The target is a response regulator receiver from Methanosarcinaceae, a kind of domain known from two-component signalling. Its site comprises a strand, neighbouring loops and parts of the flanking helices, and the binder is an antibody Fv.

Target sequence: MPEILIVEDNLLNLVIEADLLKSCGYDPKKAKNGFEALEVLSKVKVDLVLMDMELPKMHGLELLQRIKCNPETQGIRVVAVTGHCDPESEQEFLKAGCHAVLSKPINFDLFGAQVKEFLTATNSPG

Starting design: VH: QVQLVQSGAEVKKPGASVKVSCKAFGYTSTNQVTHWVRQAPGQGLEWVGWIILSSGITRYAQKFQGRVTMTRDTSISTAYMELSRLRSDDTAVYYCARDNLFRTGRDISWGQGTMVTVSS VL: DIQMTQSPSSVSASVGDRVTIACQASQYISTYLNWYQQRPGKAPQLLIYAASKLQSGVPSRFSGSGSGTDFTLTINSLQPEDFATYYCQQSWFSPYTFGGGTKLEIK

Structure prediction before any mutation:
Amino acid sequence: MPEILIVEDNLLNLVIEADLLKSCGYDPKKAKNGFEALEVLSKVKVDLVLMDMELPKMHGLELLQRIKCNPETQGIRVVAVTGHCDPESEQEFLKAGCHAVLSKPINFDLFGAQVKEFLTATNSPG
Amino acid sequence: QVQLVQSGAEVKKPGASVKVSCKAFGYTSTNQVTHWVRQAPGQGLEWVGWIILSSGITRYAQKFQGRVTMTRDTSISTAYMELSRLRSDDTAVYYCARDNLFRTGRDISWGQGTMVTVSS
Amino acid sequence: DIQMTQSPSSVSASVGDRVTIACQASQYISTYLNWYQQRPGKAPQLLIYAASKLQSGVPSRFSGSGSGTDFTLTINSLQPEDFATYYCQQSWFSPYTFGGGTKLEIK
């Protein structure tokens, strides 16, 4: 079973995303900020990080940099989740090392299929 | 931009089936969702369902469950909607609309519509 | 299914006017609401998603607001090309139901 980490500071969104993934047969790990995310990553081999880019205290780009600069975590697929998906921001996230960008608001009916694509794709989604 | 071209108008009798096609031209990717939306003459819009091009996963409005089948052929960038056991109140223009699977609502392209007339 | 109620069903206005169209959902849908413009004989076009976010290329005279169950589309400084029918659509849960439409007539 793929190990998924959700990084999301909004508790309602975190619960919704986790519950949607549970209904699809996953058991995601949860982190409310970048520091909790790094703690989880130090203890668990994670296959996919769904990262809210609008985190408090530690910017999502800083968390992404820490993941990509650590040899033990640099291979993890990171998907940026953001409500501000202007083309410049999306290209910034991809250039910084995100595998893909997922726009907010989350579509409840598509989310499971979207995550499955991130776990099984051999090429970066456009 | 992606351009969507739908198959031509159809006239059917009650009880028949119809299959409408929606072919994409231009830059194409399988990371797309194709929605089907219909509009009866002089009426509003009604969502029928969607299909994810890459996986073939579908979702249908309950009203159409059991009568509609959505399929695709990724080799020719084409989505299909088949509606069976047609009735006169299925008379409508049927539109396809293609959206990005991950950045939904950002870049939606619509087909020109296909008129389906069901009359005896 | 979530029912979407639009008002008014039609409105007549002059070029330069401000027009407001209301949309009400039968249950809570947060900001999961889209607005579409449909010109006569044409396919619909997305104007606004997530209640208030303008689609790329849509003029800034269009704006959307609301959350929960009550939503509004506003057109400031009406232009002749805005003659069309407008639909709201909820994107909370399938089926993604539309409002009944508002026909905007110029003059």

All structures and binding outcomes here are computational estimates, and none has been measured. Numbering runs sequentially along each chain. Binder residues are marked heavy or light, and unmarked residues belong to the target. Each candidate is compared with the working design, initially the starting Fv.

The first candidate carries light Y32V. In CDR-L1, light Tyr32 lies against Pro105, Ile106 and Phe108 and hydrogen-bonds to the Ile106 backbone. The variant is predicted to be much the weaker binder. No reliable pose emerges, but valine probably lacks the reach, and certainly the polar group, to replace that bond.

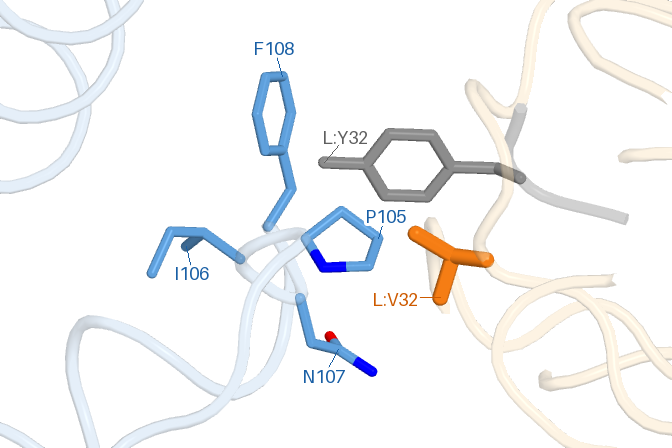
Light Y32V beside target Pro105, Ile106 and Phe108, with the old side chain gray, the new one orange and target residues blue. Dashes in these pictures mark polar contacts in a single prediction; the text follows the consensus of the predictions, so the two can differ.

Light Y96M replaces a CDR-L3 tyrosine that hydrogen-bonds to Asn107 and Asp109. The prediction: a far worse binder. The complex cannot be modelled with confidence, and a likely cause is that methionine offers these polar residues no hydroxyl.

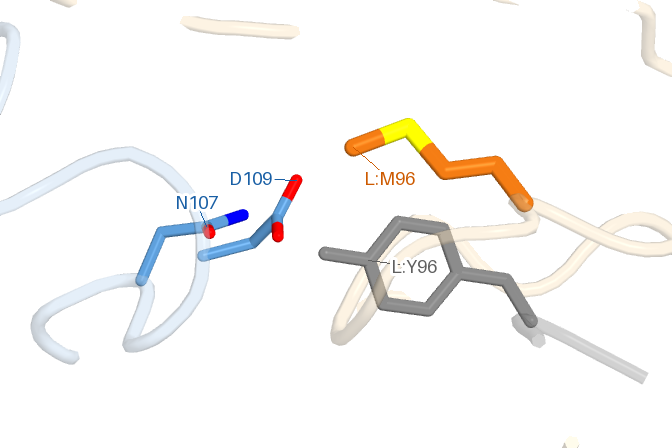
Light Y96M with target Asn107 and Asp109.

Light Trp92, also in CDR-L3, rests on Phe108. When light W92L is introduced, the modelled complex is tighter, and the substitution is kept. Leucine still meets Phe108, so the contacts leave the gain unexplained, though a smaller hydrophobic group may fit more easily.

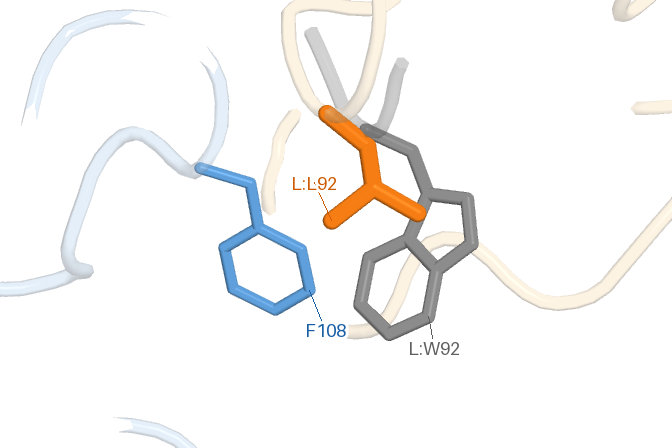
Light W92L with target Phe108.

Light S94A removes the hydroxyl from a serine that, in the working design, bonds to Asp109 through both backbone and side chain. In the calculations it appears to boost binding, and it is carried forward. Alanine retains the backbone bond, which suggests that the hydroxyl is dispensable in this setting.

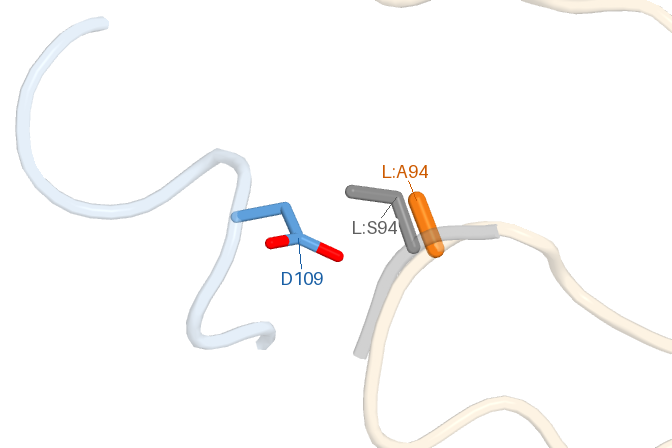
Light S94A with target Asp109.

The light Y32N variant exchanges the ring covering Pro105, Ile106 and Phe108 for a small amide. It is computed to be the weaker binder and is set aside. Asparagine keeps the Pro105 contact and the Ile106 backbone bond, while light Ser91 and light Tyr96 gain bonds to Asn107, and light Leu92 gains one to the Phe108 backbone. Lost ring packing may explain the decline, and the preserved bond may explain why it is milder than with valine.

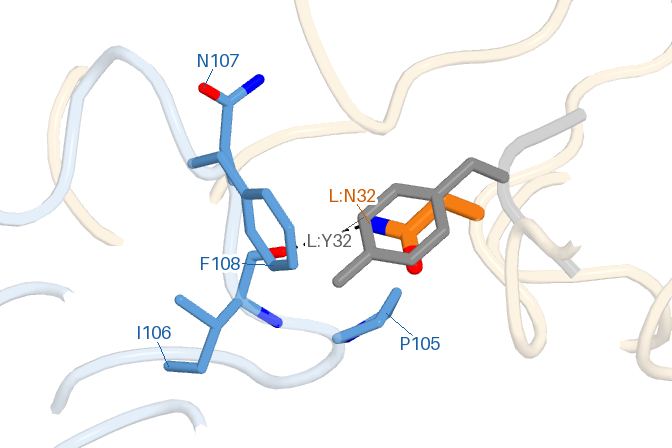
Light Y32N with target Pro105, Ile106, Asn107 and Phe108.

Heavy I57E/light Y32N pairs the same tyrosine replacement with a change in CDR-H2, where heavy Ile57 only grazes Ala113. The prediction: a better binder, which becomes the working design. The light chain gains the same hydrogen bonds as before, although light Tyr96 no longer packs against Asp109. Since light Y32N alone is unfavourable, the comparison credits heavy I57E in this background. The glutamate hardly reaches Ala113 either, so its contacts do not show why.

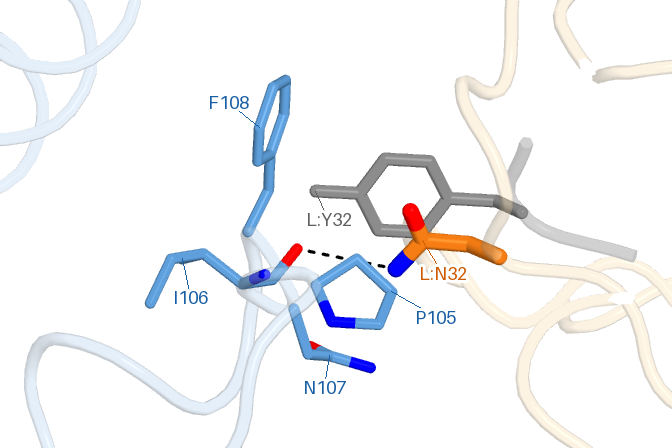
Light Y32N in the paired candidate, with target Pro105 through Phe108.

Heavy F102I/light F93V removes two aromatic rings. Heavy Phe102, in CDR-H3, sits among Leu102, Gln114, Glu117, Phe118 and Pro125 while its backbone bonds to Ser103, and light Phe93 touches Phe108. With both substitutions, the predicted complex is far weaker. Light Val93 still reaches Phe108, but heavy Ile102 keeps only Gln114 and Phe118, and other heavy-chain contacts with Leu110, Glu117 and Gly126 disappear. This points toward the heavy substitution without isolating it.

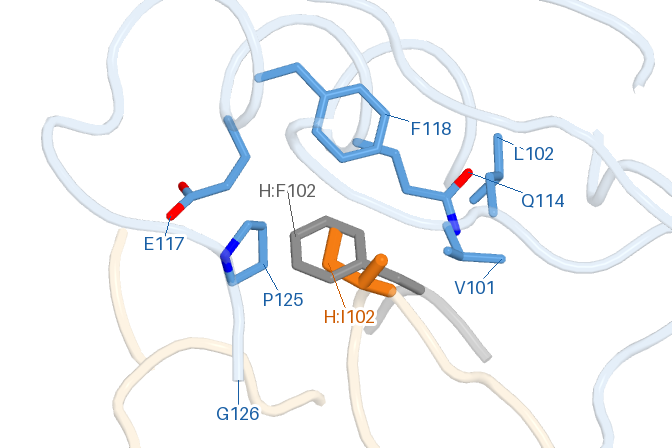
Heavy F102I with target Leu102, Gln114, Glu117, Phe118 and Pro125.

Heavy L101Q/F102Y adds a hydroxyl to that same heavy-chain ring and replaces the adjacent leucine, which holds Gln114 by packing and a backbone bond. Computationally, the pair appears to compromise binding severely, and no dependable pose results. Burying new polar groups may be costly here, but either substitution could be responsible.

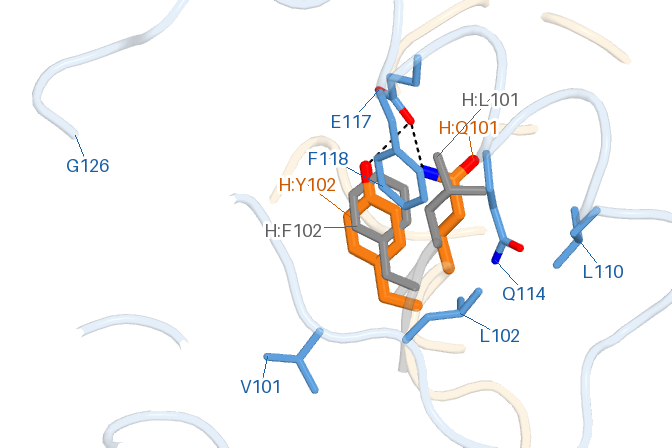
Heavy L101Q/F102Y with target Leu102, Leu110, Gln114, Glu117 and Phe118.

The heavy N31Q/R106S variant alters two loops. Heavy Asn31 in CDR-H1 brushes Glu117 and Pro125, while heavy Arg106 in CDR-H3 bonds to the Cys85 backbone and forms a salt bridge with Glu90. This candidate is predicted to be by far the weaker binder. The pose shifts, bringing heavy Gln31 onto Phe108 and shedding contacts with Asp109, Pro125 and Gly126. Heavy Ser106 finds no lasting partner, so loss of the arginine anchor is a plausible, though unproven, cause.

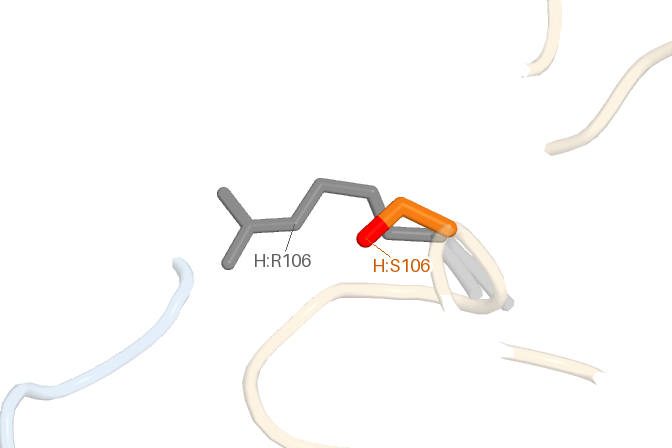
Heavy R106S, with the old binder laid onto the new pose and no target residue near enough to draw.

Heavy F102W enlarges the ring lodged among Leu102, Gln114, Glu117, Phe118 and Pro125. The computed result: a much worse binder. Tryptophan preserves the Ser103 bonds and reaches Ala100 but loses Leu102, Glu117 and Pro125, even as heavy Leu101 picks up Glu117. The pocket seems to select for shape as well as aromatic character.

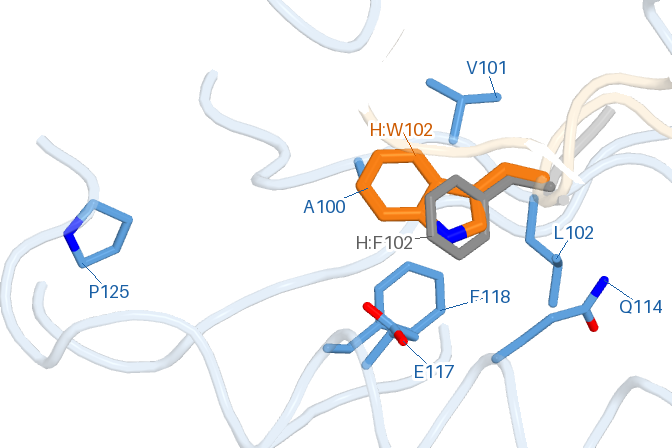
Heavy F102W with target Ala100, Leu102, Gln114, Glu117 and Phe118.

Heavy Val33, in CDR-H1, leans on Leu110. When heavy V33P is introduced, the complex is expected to be far weaker. No trustworthy pose is available, but proline restricts the backbone and removes its amide hydrogen, which may distort the loop.

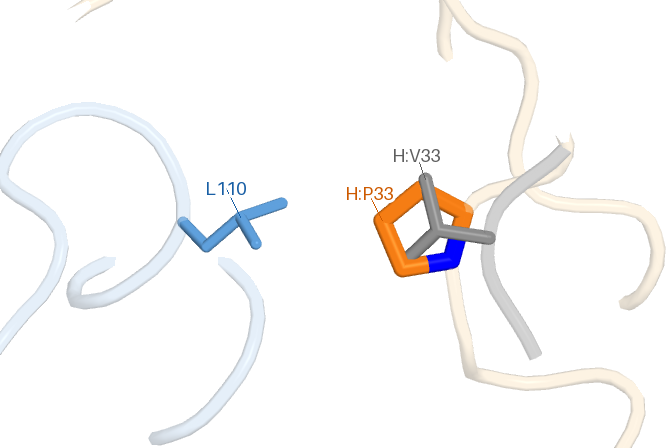
Heavy V33P laid onto the earlier pose, with target Leu110.

Heavy R103N/light S91Q changes both CDR3 loops. Heavy Arg103 packs and forms a salt bridge with Glu90 and bonds to the backbones of Val101 and Gly126, while the backbone of light Ser91 bonds to Asn107. In the model, the pair appears to impair binding greatly, leaving the pose uncertain. Asparagine may suit its surroundings poorly, or glutamine may crowd the light-chain loop; the effects cannot be separated.

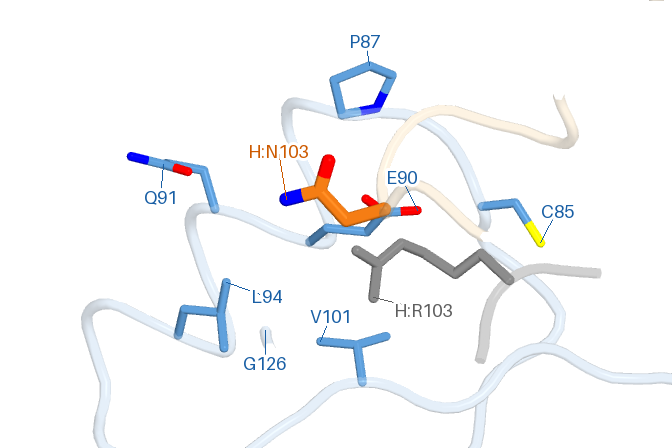
Heavy R103N laid onto the earlier pose, with target Cys85, Glu90, Val101 and Gly126.

The heavy F102D/light L92Y variant replaces the ring beside Phe118 and the leucine that packs and backbone-bonds with Phe108. It is predicted to be much the weaker binder and has no settled pose. A carboxylate in a largely hydrophobic pocket is the likelier liability, although the bulkier tyrosine may contribute.

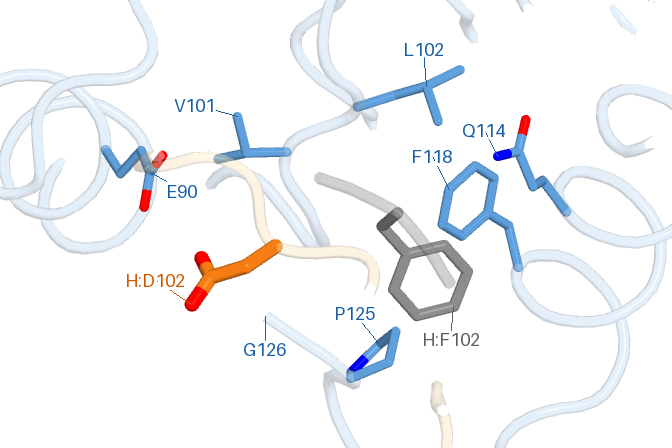
Heavy F102D laid onto the earlier pose, with target Leu102, Gln114 and Phe118.

Heavy R106E reverses the charge of the residue that engages Cys85 and Glu90. The prediction: a far worse binder. The pose is unresolved, but glutamate would be expected to repel Glu90 and cannot donate the bond to the Cys85 backbone.

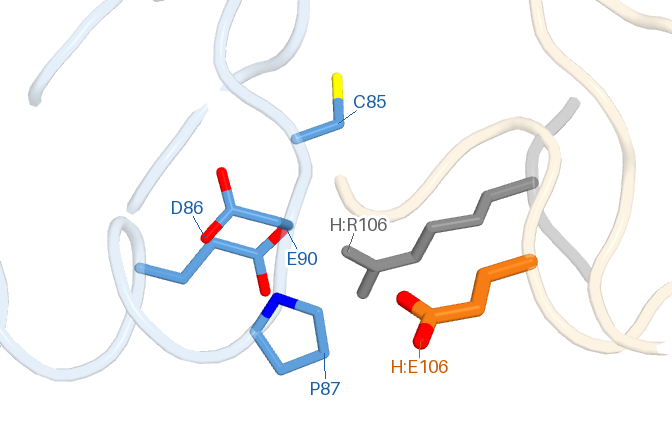
Heavy R106E laid onto the earlier pose, with target Cys85, Asp86, Pro87 and Glu90.

Heavy R103V/light A94S removes the arginine linked to Glu90, Val101 and Gly126, and restores serine where the alanine backbone bonds to Asp109. With the pair introduced, the modelled complex is tighter, and both substitutions enter the working design. Heavy Val103 nestles against Cys85 and Val101, and light Ser94 bonds to Asp109 through its side chain. Heavy Thr104 gains a bond to Ser103, and heavy Arg106 settles on Pro87 while still pairing with Glu90. Because alanine was earlier preferred at light 94, the valine's nonpolar fit is the more plausible source of the gain, though it is not tested alone.

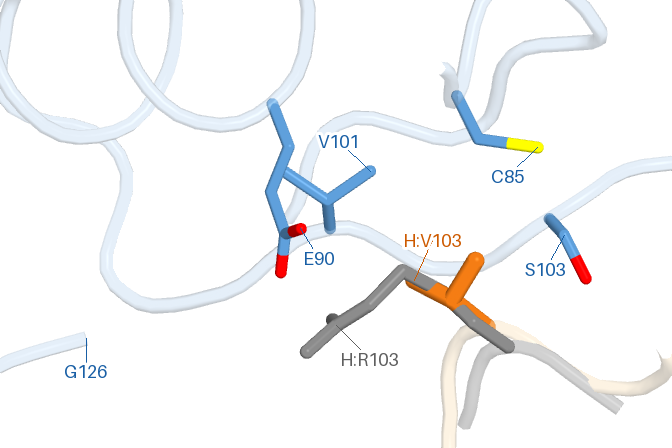
Heavy R103V with target Cys85, Glu90, Val101, Ser103 and Gly126.

Light L92R/F93R puts charges at two positions that lie against Phe108, with light Phe93 also touching Asp109. By calculation the pair appears to be about neutral, and it is not adopted. Both arginines contact Phe108 and the backbone bond from light 92 survives, although light 93 loses Asp109. Their long aliphatic stems may stand in for the hydrophobic side chains.

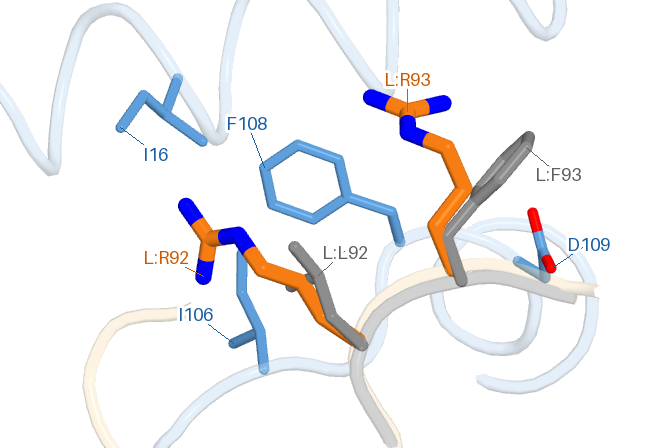
Light L92R/F93R with target Ile16, Ile106, Phe108 and Asp109.

The best design overall carries heavy I57E/R103V and light Y32N/W92L, with light 94 back at serine. It is predicted to bind far better than the start, and its interface is modelled with confidence.

Final design: VH: QVQLVQSGAEVKKPGASVKVSCKAFGYTSTNQVTHWVRQAPGQGLEWVGWIILSSGETRYAQKFQGRVTMTRDTSISTAYMELSRLRSDDTAVYYCARDNLFVTGRDISWGQGTMVTVSS VL: DIQMTQSPSSVSASVGDRVTIACQASQYISTNLNWYQQRPGKAPQLLIYAASKLQSGVPSRFSGSGSGTDFTLTINSLQPEDFATYYCQQSLFSPYTFGGGTKLEIK

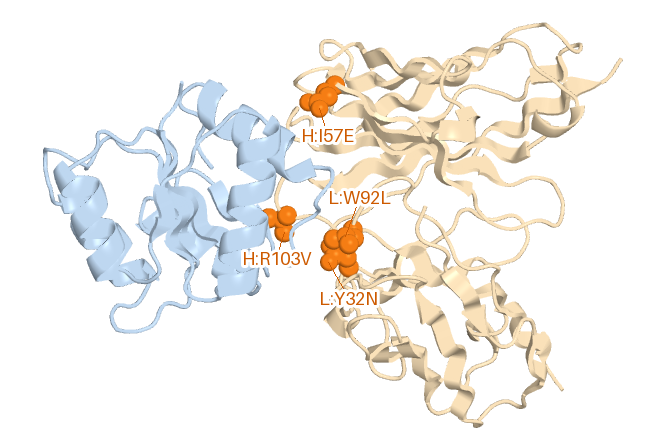
The whole final complex, with the target pale blue, the binder pale orange and side chains that differ from the start as orange spheres.

Against this target, the predictions favor a CDR-H3 that hydrogen-bonds to the strand at Ser103 and places heavy Phe102 against Gln114, Glu117 and Phe118. Beside it, they favor arginine at heavy 106 for Glu90 and probably a compact hydrophobic residue at heavy 103 for Cys85 and Val101. Glutamate at heavy 57 helps for unclear reasons. Heavy Trp50, Ile52, Ser54 and Arg59 supply further contacts with Asp109, Leu110 and Glu117, but are never varied.

Along the target loop from Pro105 to Asp109, the predictions favor a hydrogen-bond donor at light 32, tyrosine at light 96 and leucine over tryptophan at light 92, while light 92 and 93 together tolerate arginine. They disfavor valine at light 32, methionine at light 96, proline at heavy 33, a negative charge at heavy 106 and every candidate that replaces heavy Phe102.